# Reading a minibinder's interface with an Azospirillum transhydrogenase subunit-like protein

The target was an NAD/NADP transhydrogenase alpha subunit-like protein from Azospirillum, possibly just one domain of it. Its site combined exposed strand residues with neighboring loops.

Target sequence: MKTFILSDDAMGRPSAVLPAPTTTFTIVLSPGQAKMAPVPTGARVVLFSASAPFWARIGETAAVPTADVLDGNGPEANPVARALEGASLIGLAAASACAVSLSFYR

Starting minibinder, 78 residues: SNSLREKYRILKKMMAIAKKYDSKEFKKLYRQLKSLADQFEAEFKKDEGSDSPNEKRMLEALFEALKRKFMKLMRKAQ

This is the structural model for those sequences.
């Protein structure tokens, strides 16, 4: 698992790019399916990428919303990057067939 | 596969025990245990020739994580 640190430019300064991930999980969701993915030990950051729209929650189960969720516990639609803050799992759900790539950094 | 079915039986027992408690922590754990049980059931429906070692390792990792949470909450409830 690589550290979440920007790569240096030719002048030794942080660039706008991360190194390629070495710790990736792919989670395949059928239409309407929800799954949990484990967080690997020592991971502090996760990057998401997916083949279709999906919903996620860090440290909790996720579901595709079917009504308004106004209690502050709604899932995130299509998150890009999140701090894990000690979470041990990620909840995922999708309305359509979806493959979610999870890239983990220290 | 026998190892996964044994873990599933333990998972169902943890669900039954967790359901008896009314705390927010046990309610959250029950939702996670139920979600994992659904993932195990989906794995059991696959053909015997469909070996899924990465999915089995994922299910085992989730099981161990939730078992640790269960044991921690049970110690606090005593």
């Amino acid at each position: 698992m690589k550290t979440f640190i920007l790569s240096d430019d030719a002048m030794g300064r942080p660039s706008a790019v991360l190194p390629a991930p070495t710790t990736t999980f792919t989670i395949v969701l059928s239409p309407g399916q929800a799954k949990m993915a484990p967080v690997p030990t020592g991971a502090r950051v996760v990057l998401f990428s997916a083949s279709a729209p999906f919903w996620a929650r860090i440290g909790e189960t996720a579901a595709v919303p079917t009504a308004d969720v106004l209690d502050g516990n709604g899932p995130e639609a299509n998150p890009v990057a999140r701090a894990l803050e000690g979470a041990s799992l990620i909840g995922l759900a999708a309305a359509s067939a979806c493959a979610v790539s999870l890239s983990f950094y220290r | 596969s026998n190892s996964l079915r044994e873990k599933y039986r333990i998972l169902k027992k943890m669900m039954a025990i967790a359901k008896k408690y009314d705390s927010k922590e046990f309610k959250k754990l029950y939702r996670q245990l139920k979600s994992l049980a659904d993932q195990f059931e989906a794995e059991f429906k696959k053909d015997e020739g469909s070996d899924s070692p990465n999915e089995k390792r994922m299910l085992e990792a989730l099981f161990e994580a939730l078992k640790r949470k269960f044991m921690k909450l049970m110690r606090k409830a005593q």

On the target, the strands supplied I27, Q33 through P38, and L89, while the loops supplied G59 through T61 and S88. The binder met this surface with its second and third helices. All structures and binding effects described here were computed, and none was measured. A script chose the swaps, and each mutant was built on and compared with the baseline, meaning the best design up to that point.

## Helix 3, from the target's S88 to P38

The first mutant was K69Y, replacing a binder lysine that hydrogen-bonded to the target's S88. The swap was predicted to be neutral and was not kept. The tyrosine found no lasting partner, which suggested that this hydrogen bond contributed little.

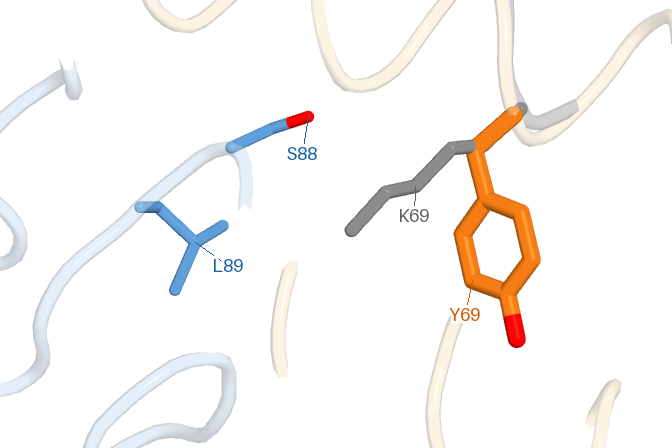
K69Y is shown near the target's S88 and L89, with the old side chain gray, the new one orange and target residues blue. These views use one predicted model apiece and draw its polar contacts as dashes; the discussion ignores those that don't recur across predictions.

Next came E55Q, M58R, A61F and L62F. The binder's E55 had only grazed the target's K35, M58 and A61 had rested on its P38, and L62 had covered its M36, A37 and P38. Together the swaps were predicted to diminish binding. Q55 hydrogen-bonded to the target's K35, R58 bonded to the backbone of its M36, and both phenylalanines made contact. However, R58 put positive charge beside that same K35, and the binder's Q32, Q39 and K69 lost their hydrogen bonds. Repulsion and extra bulk may have outweighed the gains.

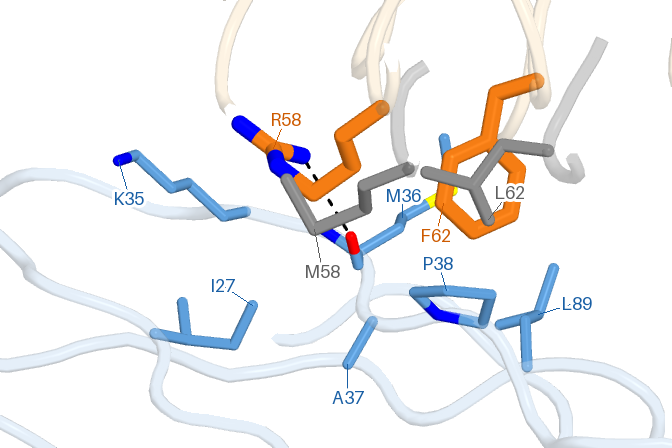
L62F and M58R are shown with the target's K35, M36, A37 and P38.

## Around the target's M36

L36F enlarged a binder leucine that had just brushed the target's M36. This was predicted to be harmful. The ring did settle against that methionine, and the binder's E43 gained a salt bridge to the target's K35. But the binder's S35 lost its contact with the methionine, and K28 lost its bond to the target's G59 backbone. The ring probably nudged helix 2 out of position.

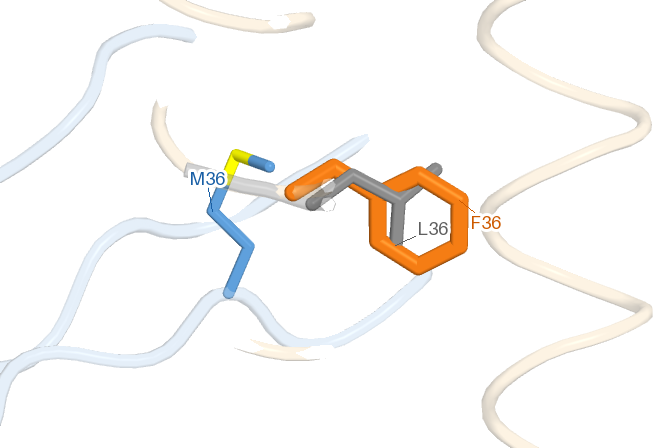
L36F is shown beside the target's M36.

Another mutant combined S35A, L36A and Q39M. The binder's S35 had sat against the target's M36, with L36 at the fringe, while Q39 had lain along the target's K35 and hydrogen-bonded to the M36 backbone. The set was predicted to be strongly deleterious, and no reliable bound arrangement emerged. A methionine side chain cannot replace that hydrogen bond, and the alanines offered less surface, so either could have mattered.

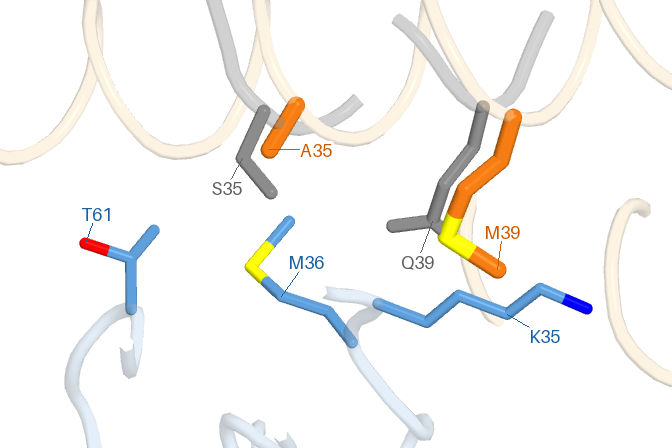
Q39M and S35A are shown with the target's K35, M36 and T61.

K28L, R31G, Q32F and M58L followed. The binder's K28 and Q32 had both hydrogen-bonded to the target's G59 backbone, with K28 also touching its E60 and Q32 its M36 and L89. R31 had formed a salt bridge with E60, and M58 had leaned on the target's P38. Binding was predicted to diminish sharply. The binder could not be placed with confidence, plausibly because its polar links to the G59 loop had all gone, and glycine also tends to loosen a helix.

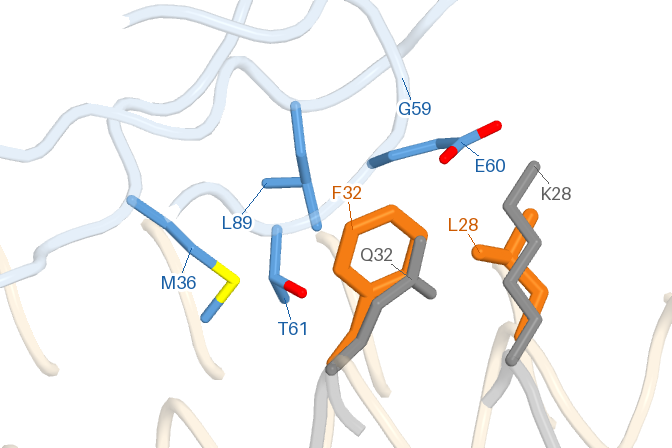
Q32F and K28L are shown with the target's M36, G59, E60 and L89.

The mutant with K28E, R31H, L36E and L62V changed the binder's two basic residues facing the target's E60, plus the two leucines near its M36. It was predicted to be very harmful, leaving no trustworthy complex to inspect. Likely problems included an acid facing E60, another beside a nonpolar methionine, and a valine with less reach than leucine.

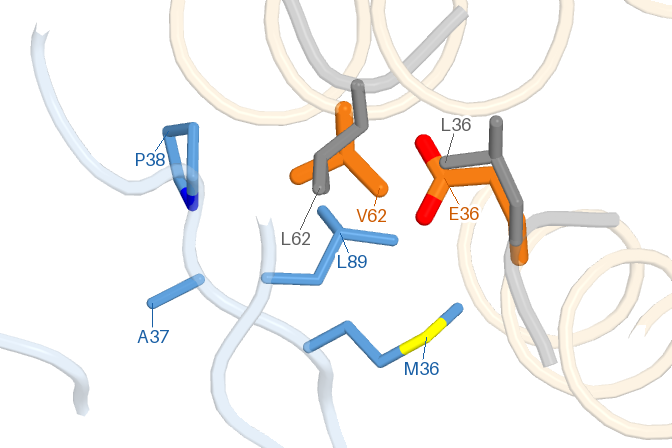
L62V and L36E are shown with the target's M36, A37 and P38.

L66D changed a binder leucine in only light contact with the target's M36 and L89. This single swap was predicted to diminish binding severely, and the binding mode became uncertain. Burying a carboxylate among nonpolar groups is costly, and the leucine may also have supported the binder's own helix packing. A light contact evidently did not make a position free to change.

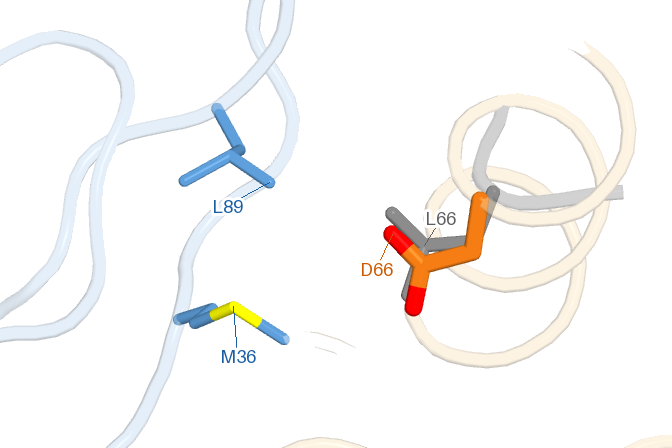
L66D is shown near the target's M36 and L89.

Then came S35V, A42D and L59V. The binder's S35 had touched the target's M36, whereas A42 and L59 had no regular target partners. The combination was predicted to boost binding and became the baseline. V35 nestled among the target's K35, M36 and T61, D42 hydrogen-bonded to its Q33, and V59 stayed out of contact. The binder's Q32 also reached T61, although K69 let go of the target's S88. Better nonpolar filling and the new hydrogen bond were both plausible contributors, but no mutant separated them.

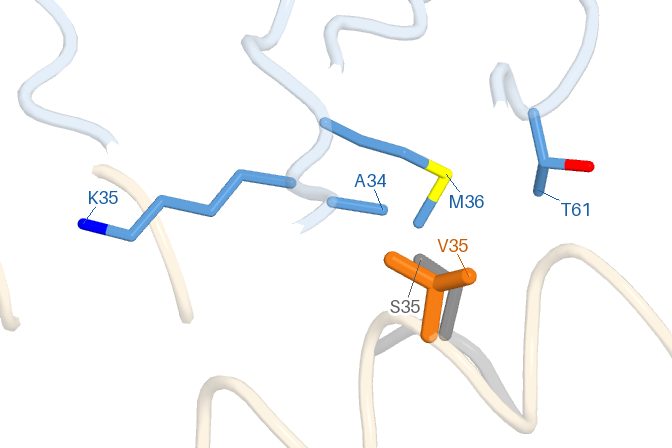
S35V is shown with the target's A34, K35, M36 and T61.

## The shared face of helices 2 and 3

R31G, L36K, L62M and A65F were tried on this new baseline. The binder's R31 had paired with the target's E60, L62 had lain over its M36 and P38, and L36 and A65 had skimmed its M36 and S88, respectively. The prediction was strongly deleterious, with no dependable docking. The missing salt bridge, a charge beside the target's methionine and crowding by phenylalanine were all possible causes.

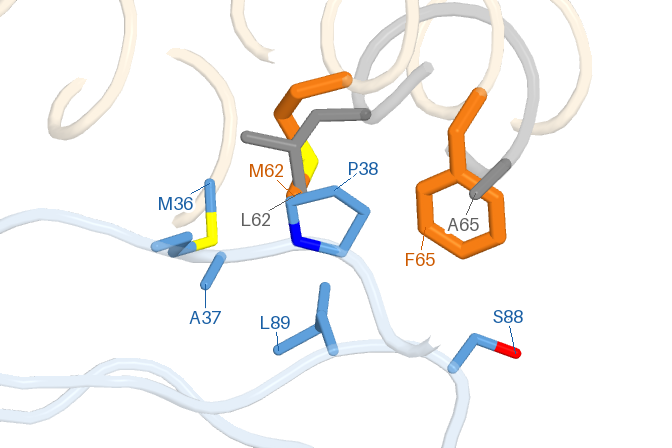
L62M and A65F are shown with the target's M36, P38, S88 and L89.

K28S, V35Y and L66M altered the binder's lysine at the target's G59 and E60, the valine among its K35, M36 and T61, and the leucine bordering its M36 and L89. These swaps were predicted to be highly harmful. No convincing complex formed in the model. Serine was probably too short to reach the loop, and tyrosine may have been too large for the valine's space.

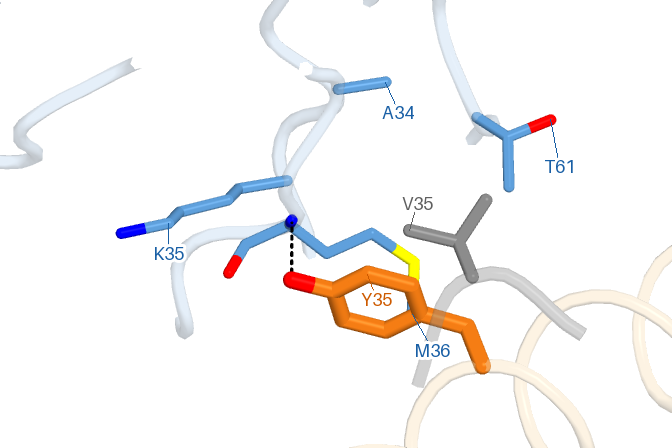
V35Y is shown with the target's A34, K35, M36 and T61.

V35L, Q39M, L62I and L66M changed four binder residues surrounding the target's M36, including the glutamine bonded to its backbone. Although chemically modest, the set was predicted to diminish binding greatly. All four new side chains touched the target, with L35 extending to its A34 and M66 settling on its L89. M39, however, made no backbone hydrogen bond. The added nonpolar contact apparently did not compensate for that loss or for the altered shapes.

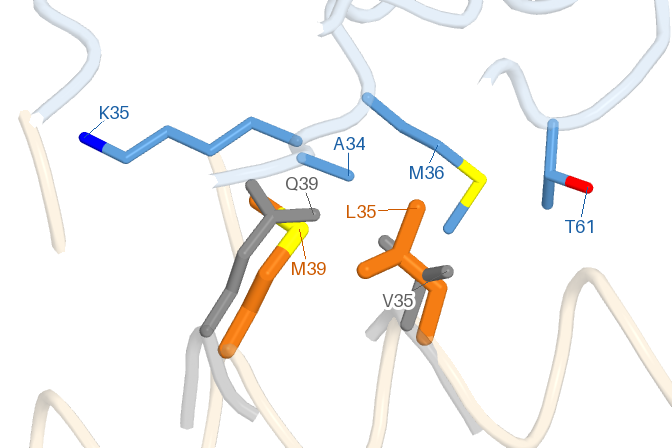
V35L and Q39M are shown with the target's A34, K35, M36 and T61.

R31T, V35I, L36M and L66M replaced the binder's partner for the target's E60, the valine against its K35, M36 and T61, and both leucines at the edge of its M36. The result was predicted to be markedly deleterious. I35 additionally reached the target's A34, and the new methionines remained marginal contacts. T31 merely brushed the target's T61, making the lost salt bridge the most visible suspect.

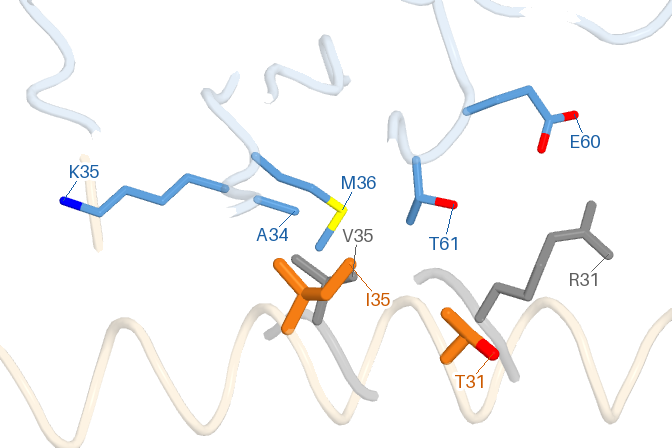
V35I and R31T are shown with the target's A34, K35, M36, E60 and T61.

V35I appeared again with L62S and A65P. Besides the valine, these changed the binder leucine covering the target's M36 and P38 and the alanine just reaching its S88. This mutant was predicted to be very harmful. I35 again reached the target's A34, P65 met its S88 and L89, and the binder's L66 moved onto L89, but S62 kept only glancing contacts. Serine probably left the nonpolar patch poorly covered, and proline may have distorted helix 3.

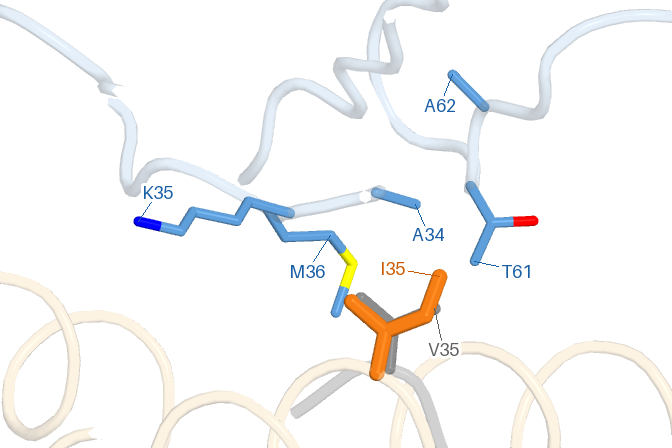
V35I is shown with the target's A34, K35, M36 and T61.

K28R, V35W and L62M involved the binder's contact with the target's G59 and E60, along with the valine and leucine flanking its M36. A large loss of binding was predicted, and the model offered no secure placement. Arginine preserved the charge and methionine the nonpolar character, so tryptophan's bulk seemed the likeliest cause, though it was not tested alone.

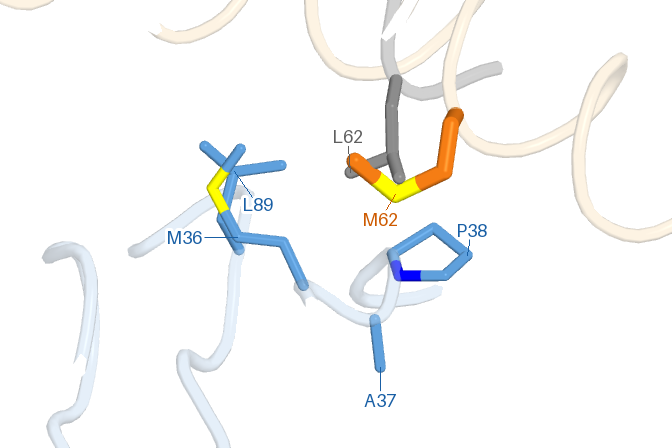
L62M is shown with the target's M36, A37, P38 and L89.

Q32V, Q39E and L62Y replaced the binder glutamines bonded to the target's G59 and M36 backbones, and the leucine over its M36 and P38. The trio was predicted to be severely deleterious, with no well-defined bound state. Neither valine nor charged glutamate has a side-chain hydrogen-bond donor, so both backbone links were probably lost, while tyrosine may have crowded the strand.

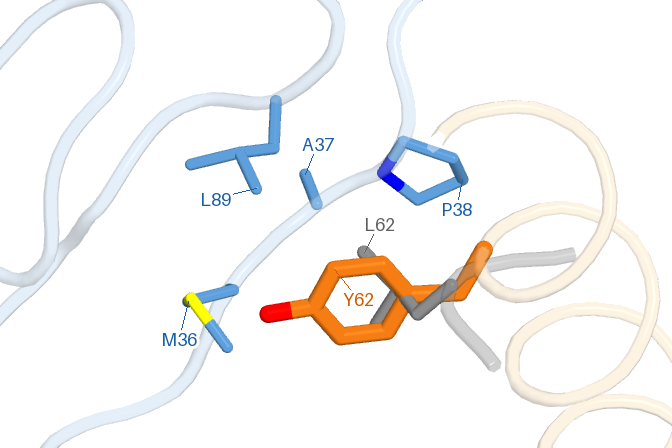
L62Y is shown with the target's M36, A37, P38 and L89.

A65I enlarged the binder alanine that had hardly reached the target's S88. It was predicted to be beneficial and was carried into the baseline. I65 rested against both P38 and S88 on the target, and the binder's K69 regained its bond to S88. Isoleucine seemed to fill spare room between strand and loop. The earlier phenylalanine and proline here had come with other swaps, but their shapes may have suited that room less well.

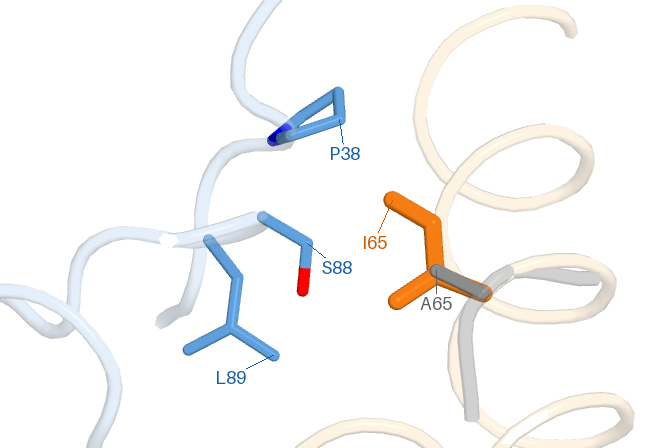
A65I is shown with the target's P38 and S88, along with L89.

## The rim and beyond

D38S, F40M and P53S changed binder residues with no persistent target contact. They were predicted to be harmless but offered no gain, so the baseline stayed. The replacements did not engage the target either, consistent with the unchanged outcome.

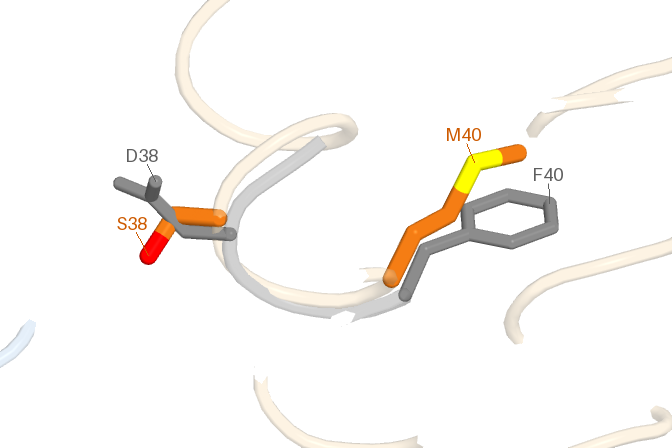
D38S and F40M are shown, with no target residue close enough to draw.

E6K, E43I, D47P and P53S likewise changed binder residues without a stable target partner, spread over all three helices and a loop. This set was predicted to be helpful and was kept. None of the new residues held on to the target, so contacts did not explain the gain. Removing three acidic side chains or stiffening the loop might have played a part.

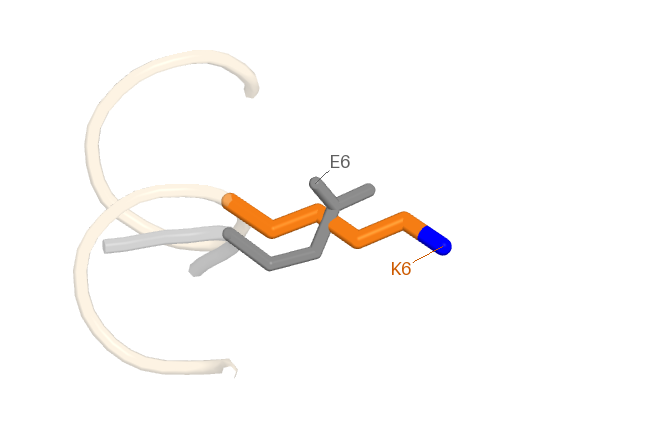
E6K is shown, with no target residue near enough to appear.

## The whole interface

That last mutant was the best overall, carrying E6K, S35V, A42D, E43I, D47P, P53S, L59V and A65I. It was predicted to bind far better than the starting design, and its interface was modelled with confidence.

Final sequence: SNSLRKKYRILKKMMAIAKKYDSKEFKKLYRQLKVLADQFEDIFKKPEGSDSSNEKRMVEALFEILKRKFMKLMRKAQ

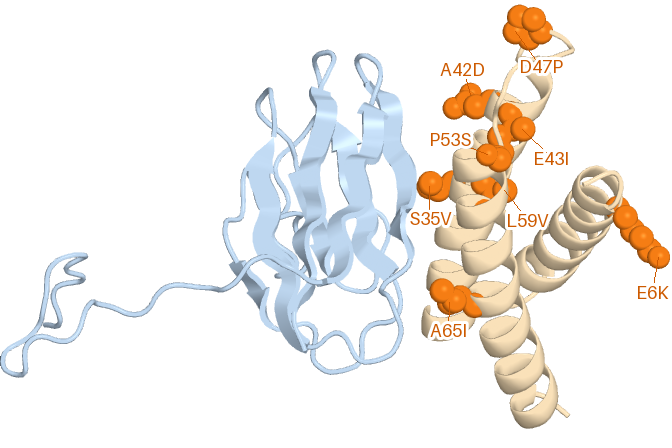
The final complex is shown with the target pale blue, the binder pale orange and the side chains that differ from the start as orange spheres.

The predictions favored a snug nonpolar center. On the binder, that meant compact V35 against the target's K35, M36 and T61, L62 over its M36 and P38, and I65 between its P38 and S88. The binder's M58 and A61 completed the cover of P38, with M58 also reaching the target's I27. Leucine was favored at binder positions 36 and 66 despite their light contacts.

Around that center, the predictions favored well-placed polar groups. The binder's K28 and R31 supplied positive charge at the target's E60, K28 and Q32 bonded to its G59 backbone, Q39 to its M36 backbone, and D42 to its Q33. The bond from the binder's K69 looked dispensable.

The clearest things to avoid, each tested alone, were phenylalanine at binder position 36 and aspartate at 66. Evidence from combined swaps also argued, less directly, against exceeding valine's size at 35, replacing L62, putting positive charge near the target's K35, or giving up the salt bridge and backbone hydrogen bonds in exchange for more nonpolar contact.